# Side-chain preferences of a nanobody against a MerR-type domain

A lone tryptophan sits in a helix of the target, an HTH merR-type domain-containing protein from Pseudonocardiaceae, within a site that mixes aliphatic, polar and charged residues. The binder is a 126-residue nanobody (VHH).

Target sequence: MAVKLVSSGVLARELGVTVRTVQHWVADGLIEPDARTAGGHARFDVARVRAELLADRPQARPRPGQG

Starting nanobody: QVQLQESGGGLVQAGGSLRLSCAASERTLSKYSVGWFRQGPGKEREFAAAITRKKDRTYYADSVKGRFTISRDNDKNTVYLQMNSLKPDDTAVYYCAAAKVMGIEPGEYGKFISYWGQGTQVTVSS

This is the structural model for those sequences.
């Protein structure tokens, strides 16, 4: 079963950030692509990235205040 | 589990300076990008400053640029916010926050925060 890999632009849309933000993260080594195309363009498994970024978040405790 | 503790808040006259500190319970703060957010009376929590993991890039809200400086000391497992030229509008509870990544554009900064500190009050009198 092939894993669907998406571009930085699609990942940005899925995460609710700009593509510039995703590109910044990759350039600084803050996230790693799952693959690169022959032209060097990053590709991502959205589920893996989302799980990595959200793994530590507390789920049982609401935050105080309005934000 | 990372516990964040802010310190250095207090009462200061306008034009004055304060330095906030954010320390972690374990020597793991270097594994996170760290930000300062603030919530003034009757206002929404807003981003103030951040320093990224790995490259230590810094980002500032327009309202604090040139007056606030964020820095990291990994040996002390601490992030600092030096606040100069303080104004009454800087009065707020200041929160330290840690995330694997932070956004770099307005509206993105708080999206992936993993841990929040308890907050420290800064009051700037006129």
């Amino acid at each position: 079963m092939a894993v669907k890999l998406v571009s930085s632009g699609v990942l940005a849309r899925e995460l609710g950030v700009t593509v510039r933000t995703v590109q910044h993260w990759v350039a600084d080594g803050l996230i790693e692509p799952d693959a690169r195309t022959a032209g060097g363009h990053a590709r991502f498994d959205v589920a893996r990235v989302r799980a990595e970024l959200l793994a530590d978040r507390p789920q049982a405790r609401p935050r105080p205040g309005q934000g | 589990q990372v516990q964040l503790q802010e310190s250095g808040g207090g009462l200061v006259q306008a034009g004055g300076s304060l330095r906030l500190s954010c320390a972690a319970s374990e020597r793991t703060l270097s594994k996170y990008s760290v930000g300062w957010f603030r919530q003034g009376p009757g206002k929404e929590r807003e981003f103030a400053a951040a320093i990224t993991r790995k490259k230590d890039r810094t980002y500032y809200a327009d309202s604090v640029k040139g007056r606030f400086t964020i820095s990291r000391d990994n040996d002390k497992n601490t992030v600092y916010l030096q606040m100069n030229s303080l104004k009454p509008d800087d009065t707020a509870v200041y929160y330290c926050a840690a995330a694997k990544v932070m956004g770099i554009e307005p509206g993105e900064y708080g999206k992936f925060i993993s841990y929040w500190g308890q907050g420290t009050q800064v009051t700037v009198s006129s």

All structures and effects on binding described here are computed predictions, not measurements. Residues are numbered sequentially along each chain, without an antibody numbering scheme.

Initially, the binder's third complementarity-determining region (CDR3) covers that tryptophan, Trp25, while CDR2 meets target residues Asp28 to Leu30. Each design mutates the incumbent, meaning the best design so far.

## 1. Lys100 to Tyr, Val101 to Tyr and Ile113 to Asp

With these three CDR3 mutations, the predicted grip on the target loosens greatly. In the incumbent, Val101 rests against target Trp25, Leu30 and Leu53, the Ile113 backbone hydrogen-bonds to target Arg57, and Lys100 grazes target Glu52 and Asp56. The variant cannot be placed reliably, so contacts cannot explain the loss. The starting design stays.

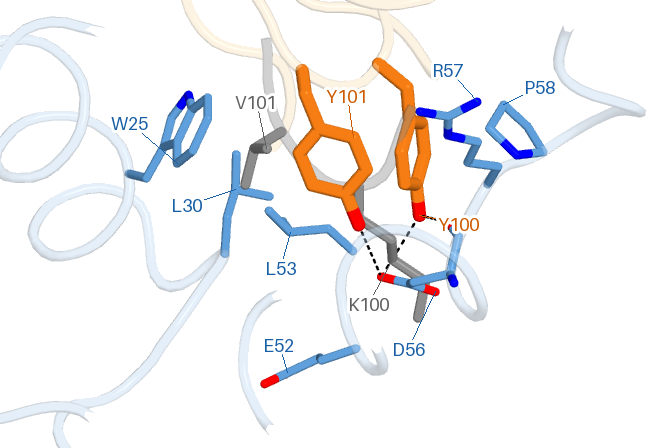
Val101 to Tyr and Lys100 to Tyr, with old side chains gray, new ones orange, and target residues including Trp25, Leu30, Leu53 and Asp56 blue. The close-ups each come from a single predicted structure, whose polar contacts are dashed; a bond that most other predictions lack is treated as absent in the text.

## 2. Thr52 to Gln

The Gln52 form of the binder is predicted to grip the target more tightly. Threonine at this CDR2 position makes no lasting contact, whereas glutamine lies against target Leu30, probably thanks to its longer reach. Elsewhere, binder Lys55 gains a salt bridge to target Asp28, and binder Glu108 loses a hydrogen bond to target Thr18. This design becomes the incumbent.

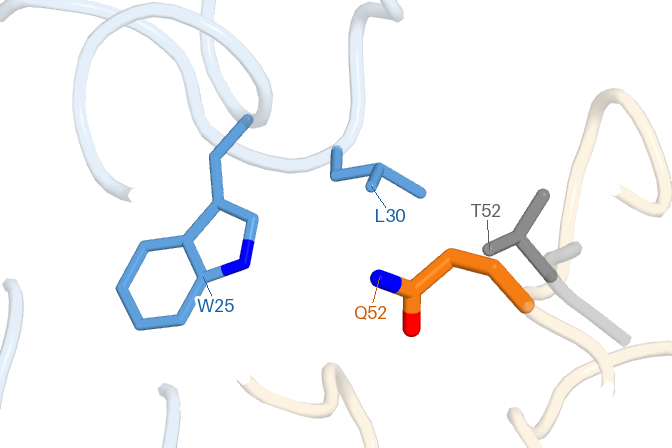
Thr52 to Gln beside target Trp25 and Leu30.

## 3. Tyr115 to Asn

By the model's reckoning, the Asn115 variant is about as good a binder as the incumbent. The CDR3 tyrosine leans on target Asp56 and Arg57, while asparagine only brushes target Pro58. Either the ring contributes little, or new contacts from binder Lys54 and Lys111 compensate. The incumbent keeps Tyr115.

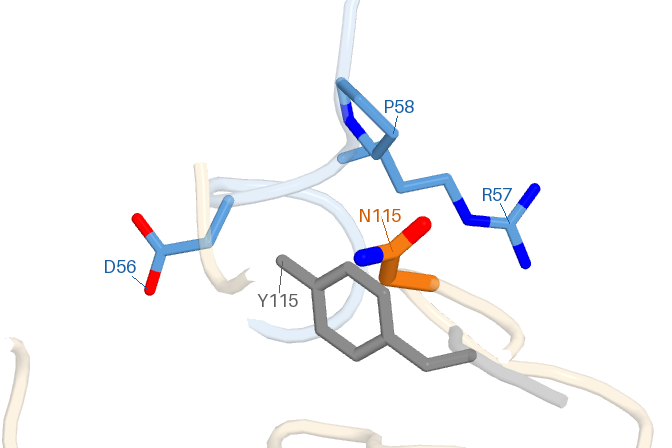
Tyr115 to Asn near target Asp56, Arg57 and Pro58.

## 4. Gln52 to Met

The modelled grip of the Met52 variant loosens. Methionine fails to keep glutamine's contact with target Leu30, although it is similarly long and more hydrophobic. Reach alone therefore seems insufficient, and the polar amide may help position the side chain. Gln52 stays.

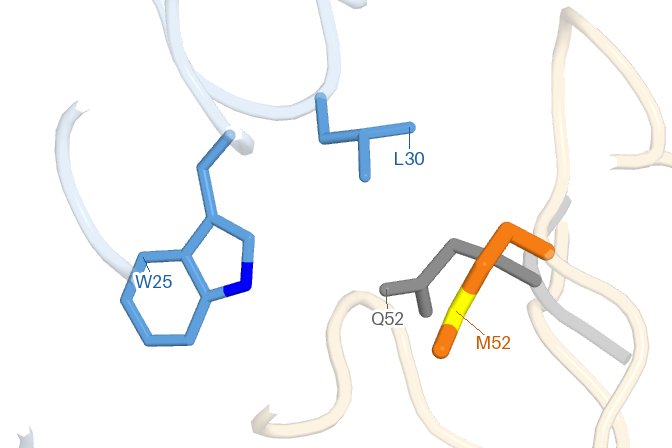
Gln52 to Met beside target Trp25 and Leu30.

## 5. Ile104 to Asp

The Asp104 form is expected to hold the target less tightly. In CDR3, isoleucine lies along target Arg20, Thr21 and His24. Aspartate keeps the latter two contacts and adds hydrogen bonds, but leaves Arg20, and the binder's Lys55 salt bridge disappears. The new bonds may not repay the cost of putting a charge on this helical face. Ile104 is retained.

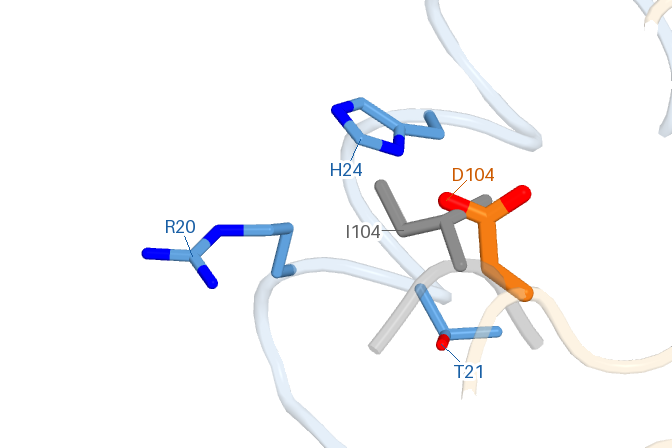
Ile104 to Asp against target Arg20, Thr21 and His24.

## 6. Val101 to Met

The model rates the Met101 variant about level with the incumbent. Methionine preserves valine's contacts with target Trp25, Leu30 and Leu53 and extends to Ile31 and Glu52, while binder Lys55 loses its salt bridge. This hydrophobic patch apparently accepts a longer, flexible chain without net benefit. Val101 remains.

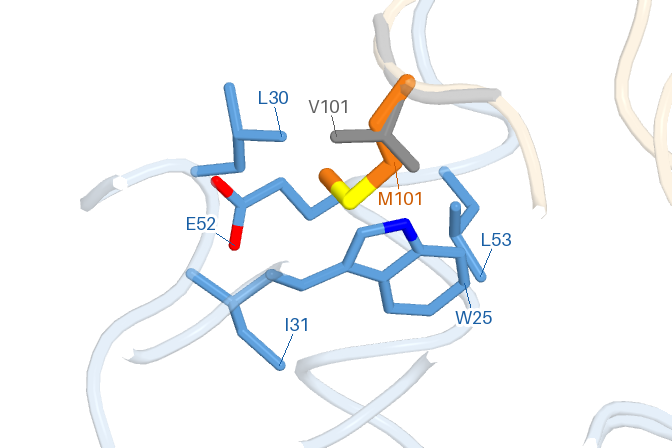
Val101 to Met among target Trp25, Leu30, Ile31, Glu52 and Leu53.

## 7. Gln52 to Thr, Glu105 to Asp and Lys111 to Leu

The computed grip of this triple variant loosens. Reverting position 52 removes its contact with target Leu30, which binder Val101 also leaves. In CDR3, Asp105 preserves glutamate's salt bridge to target Arg20, and Leu111 exchanges contact with target Gly16 for a backbone hydrogen bond to target Arg57. Design 2 makes the reversion a plausible contributor, but the other effects are unresolved. The incumbent stands.

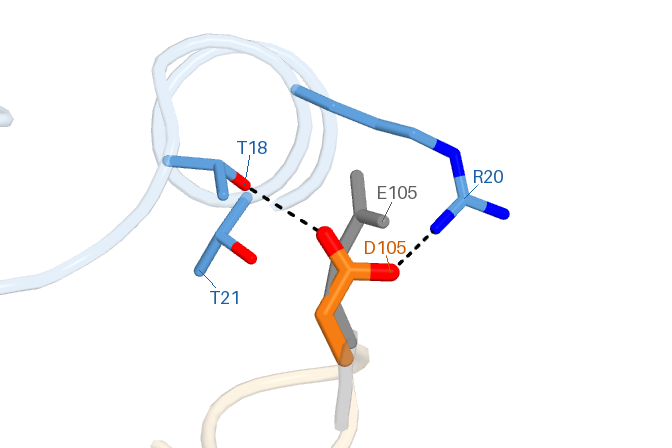
Glu105 to Asp near target Thr18, Arg20 and Thr21.

## 8. Tyr32 to Trp, Gly103 to Tyr and Ser114 to Gly

This form is predicted to grip far less tightly. All three original residues only skim the target. Trp32 in CDR1 now presses on target Asp56, and Tyr103 in CDR3 on target Val17 and Trp25, while Gly114 stays marginal. Binder Phe112 loses its contact with Trp25, suggesting that the ring at 103 crowds it out, though no mutation is tested alone. None is kept.

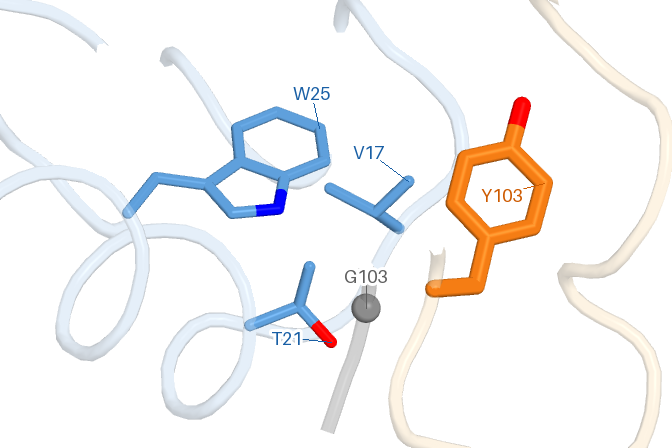
Gly103 to Tyr beside target Val17, Thr21 and Trp25.

## 9. Ile104 to Gly

By the model's estimate, the Gly104 variant is a weaker binder than the incumbent. Packing against target Arg20, Thr21 and His24 gives way to a backbone hydrogen bond to Thr21, and binder Phe112 parts from target Leu15. Together with design 5, this suggests that nonpolar bulk matters here more than added hydrogen bonding. Ile104 stays.

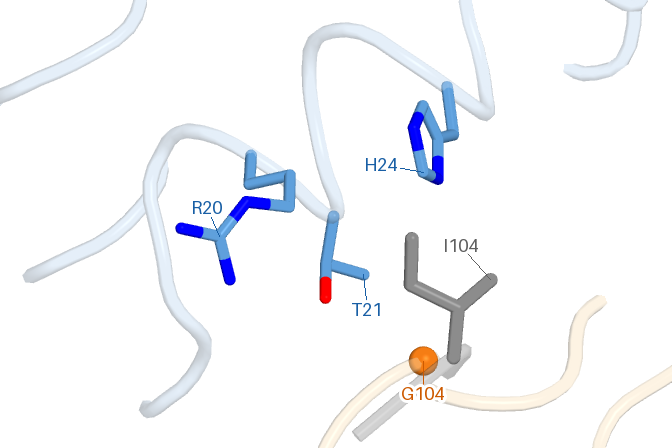
Ile104 to Gly opposite target Arg20, Thr21 and His24.

## 10. Gly103 to Asn, Ile104 to Trp and Phe112 to Leu

The predicted grip of this CDR3 variant loosens sharply. Phe112 spans target Leu15, Val17, Trp25 and Leu53, whereas leucine reaches only Trp25. Trp104 touches and hydrogen-bonds to target His24 but abandons Arg20 and Thr21, and Asn103, like glycine, makes only glancing contact. Reduced hydrophobic coverage is a likely cause, although it cannot be assigned to one mutation. The incumbent is unchanged.

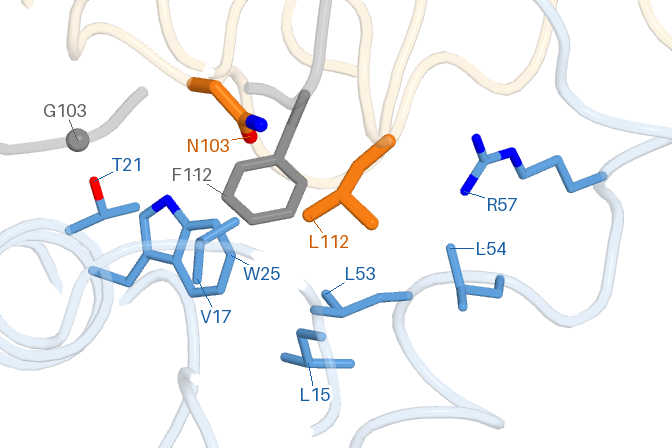
Phe112 to Leu and Gly103 to Asn among target residues including Leu15, Val17, Trp25 and Leu53.

## 11. Arg53 to Met

The Met53 form is computed to hold the target much less tightly. The CDR2 arginine rests on target Leu30 and hydrogen-bonds to its backbone, while methionine makes no persistent contact. Lacking a side-chain donor, methionine presumably cannot anchor this loop, and new hydrogen bonds from binder Gln52 and Lys54 do not make up the difference. Arg53 is retained.

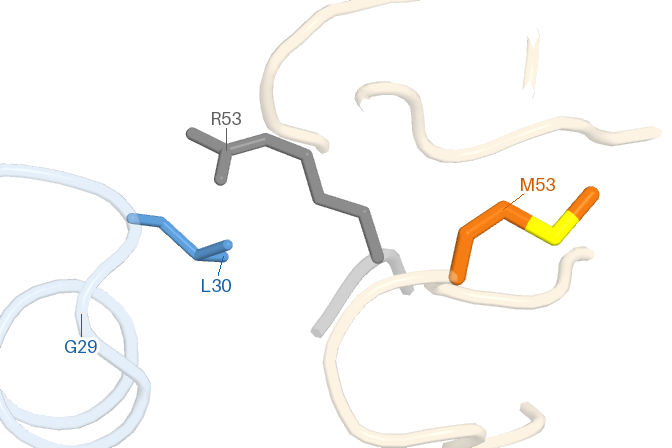
Arg53 to Met beside target Gly29 and Leu30.

## 12. Met102 to Phe, Gly110 to Thr and Tyr115 to Phe

The model judges this CDR3 variant a stronger binder than the incumbent. Phe102 preserves the backbone hydrogen bond to target Trp25, and Thr110 grazes target Arg57 where glycine had no stable contact. Phe115 stays on target Asp56 while trading Arg57 for Pro58.

Elsewhere, binder Lys100 meets target Leu53, and binder Glu108 and Lys111 gain hydrogen bonds, so the loop may sit better as a whole. The binder's Lys55 salt bridge is lost and thus appears dispensable. All three mutations carry forward, their separate contributions unknown.

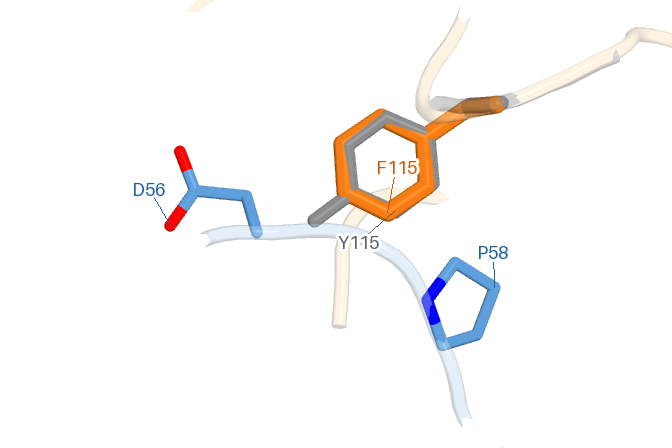
Tyr115 to Phe near target Asp56 and Pro58, with the old binder laid onto the new pose.

## 13. Tyr59 to Leu

The modelled grip of the Leu59 variant tightens. The CDR2 tyrosine hydrogen-bonds to target His24, yet leucine has no consistent contact at all. Binder Ile104 gains a backbone hydrogen bond to target Thr21, perhaps because CDR3 settles differently, but the contacts do not fully explain the improvement. This design becomes the incumbent.

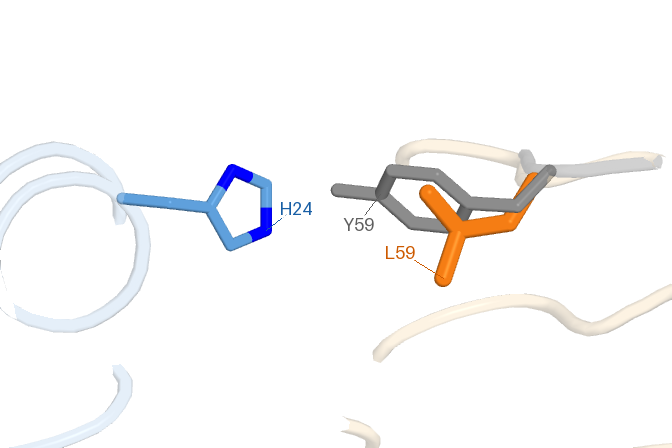
Tyr59 to Leu near target His24.

## 14. Val101 to Tyr

The Tyr101 form is expected to grip far less tightly. Tyrosine retains valine's contacts with target Trp25, Leu30 and Leu53, adds Ile31 and Glu52, and hydrogen-bonds to Glu52 and the Leu30 backbone. These gains do not explain the result. Since methionine is tolerated in design 6, a rigid ring or partly buried hydroxyl may be the burden. Val101 stays.

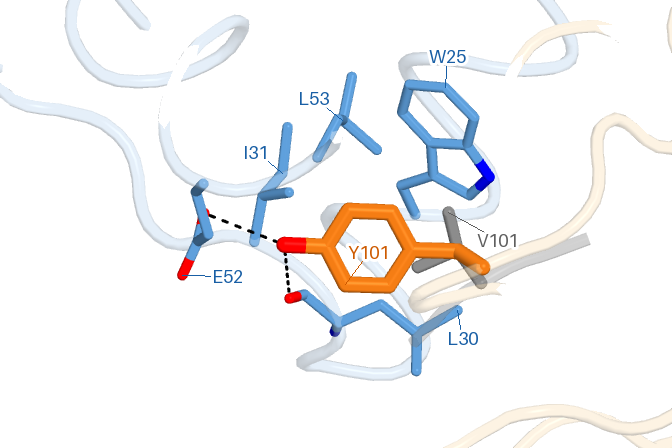
Val101 to Tyr among target Trp25, Leu30, Ile31, Glu52 and Leu53.

## 15. Lys55 to Gly, Lys100 to Arg and Ile104 to Gly

By the model's reckoning, this variant is a much weaker binder than the incumbent. Gly55 loses lysine's contact with target Asp28, and Arg100 stays on target Leu53 but lacks the salt bridge to Asp56. Gly104 gives up isoleucine's hold on the helix and merely brushes target Thr21. That mutation is unfavorable alone in design 9, and the others may add to the cost. None is adopted.

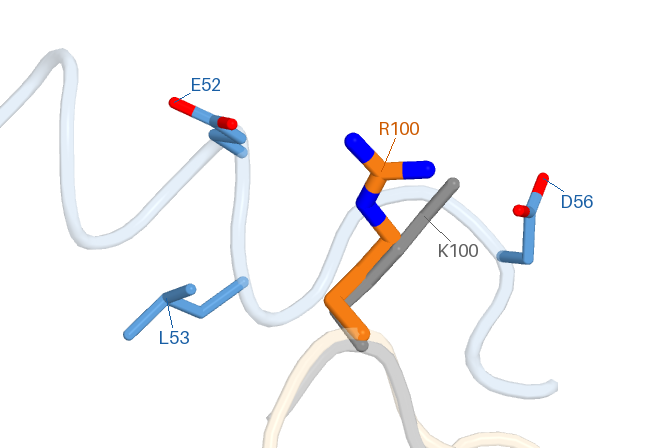
Lys100 to Arg beside target Glu52, Leu53 and Asp56.

## 16. Lys55 to Asp, Arg57 to Gln and Phe102 to Met

The computed grip of this variant loosens greatly. In the incumbent, binder Lys55 touches target Asp28 and binder Arg57 forms a salt bridge with it. Gln57 loses that bridge, and Asp55 brings a like charge close, while Met102 keeps the backbone bond to target Trp25. Replacing attraction with repulsion is the likeliest explanation, though the mutations are not separated. The incumbent stands.

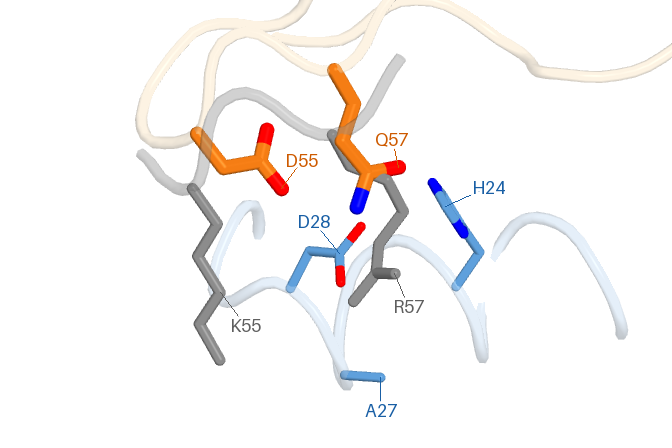
Binder Arg57 to Gln and Lys55 to Asp near target His24, Ala27 and Asp28.

## 17. Glu108 to Arg

The Arg108 form is predicted to hold the target much less tightly. The CDR3 glutamate hydrogen-bonds to target Thr18, Thr21 and the Thr18 backbone. Arginine still touches target Val17 but bonds instead to the Gly16 backbone, and binder Glu105 loses its salt bridge to target Arg20. These threonines, near the start of a helix, appear to favor an acceptor, which arginine's side chain cannot supply. Glu108 is retained.

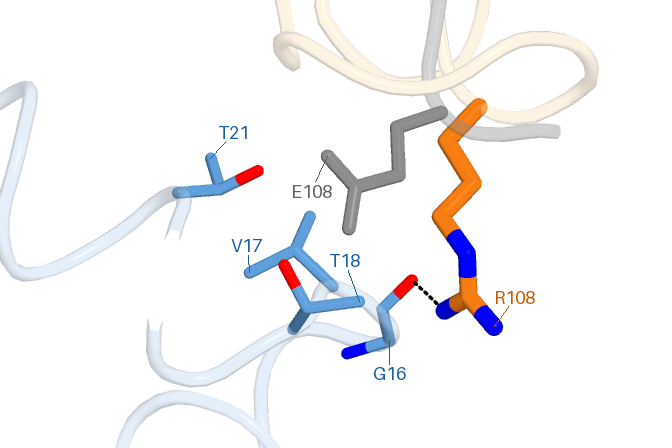
Glu108 to Arg beside target Gly16, Val17, Thr18 and Thr21.

## The resulting design and what the predictions favor

Design 13 is the best overall and is predicted to bind far better than the start. It carries Thr52 to Gln, Tyr59 to Leu, Met102 to Phe, Gly110 to Thr and Tyr115 to Phe.

Final nanobody: QVQLQESGGGLVQAGGSLRLSCAASERTLSKYSVGWFRQGPGKEREFAAAIQRKKDRTLYADSVKGRFTISRDNDKNTVYLQMNSLKPDDTAVYYCAAAKVFGIEPGEYTKFISFWGQGTQVTVSS

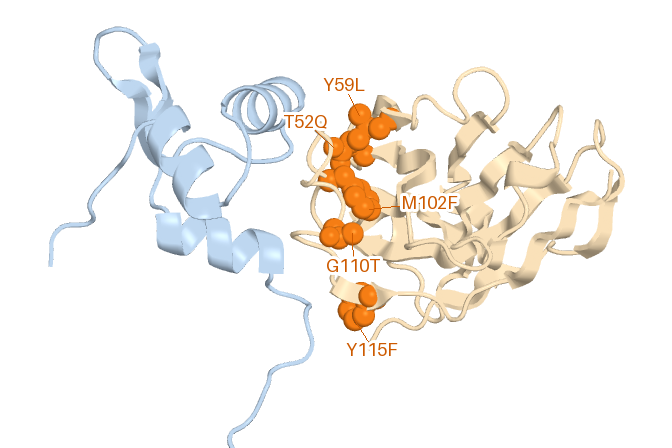
The final complex, with the target pale blue, the binder pale orange and side chains that differ from the start as orange spheres.

The predictions favor a hydrophobic CDR3 core around target Trp25, with valine or methionine at binder position 101 and isoleucine at 104. Combined mutations also suggest, less directly, keeping binder Phe112 aromatic and Gly103 small.

Around that core, they favor matched polar groups. Binder Glu108 accepts hydrogen bonds from target Thr18 and Thr21, while binder Arg53 donates one to the backbone of target Leu30, with Gln52 packed alongside. Complementary charges also appear useful, though none is tested alone: binder Lys55 and Arg57 face target Asp28, binder Lys100 faces target Asp56, and binder Glu105 faces target Arg20. At the binder's periphery, position 115 tolerates change, and 59 fares better with leucine than tyrosine.

The changes to avoid in the binder are tyrosine at 101, aspartate or glycine at 104, methionine at 52 or 53, arginine at 108 and, probably, negative charge facing target Asp28. Additional contacts alone do not ensure tighter predicted binding, which seems to depend on each side chain suiting the shape and chemistry opposite it.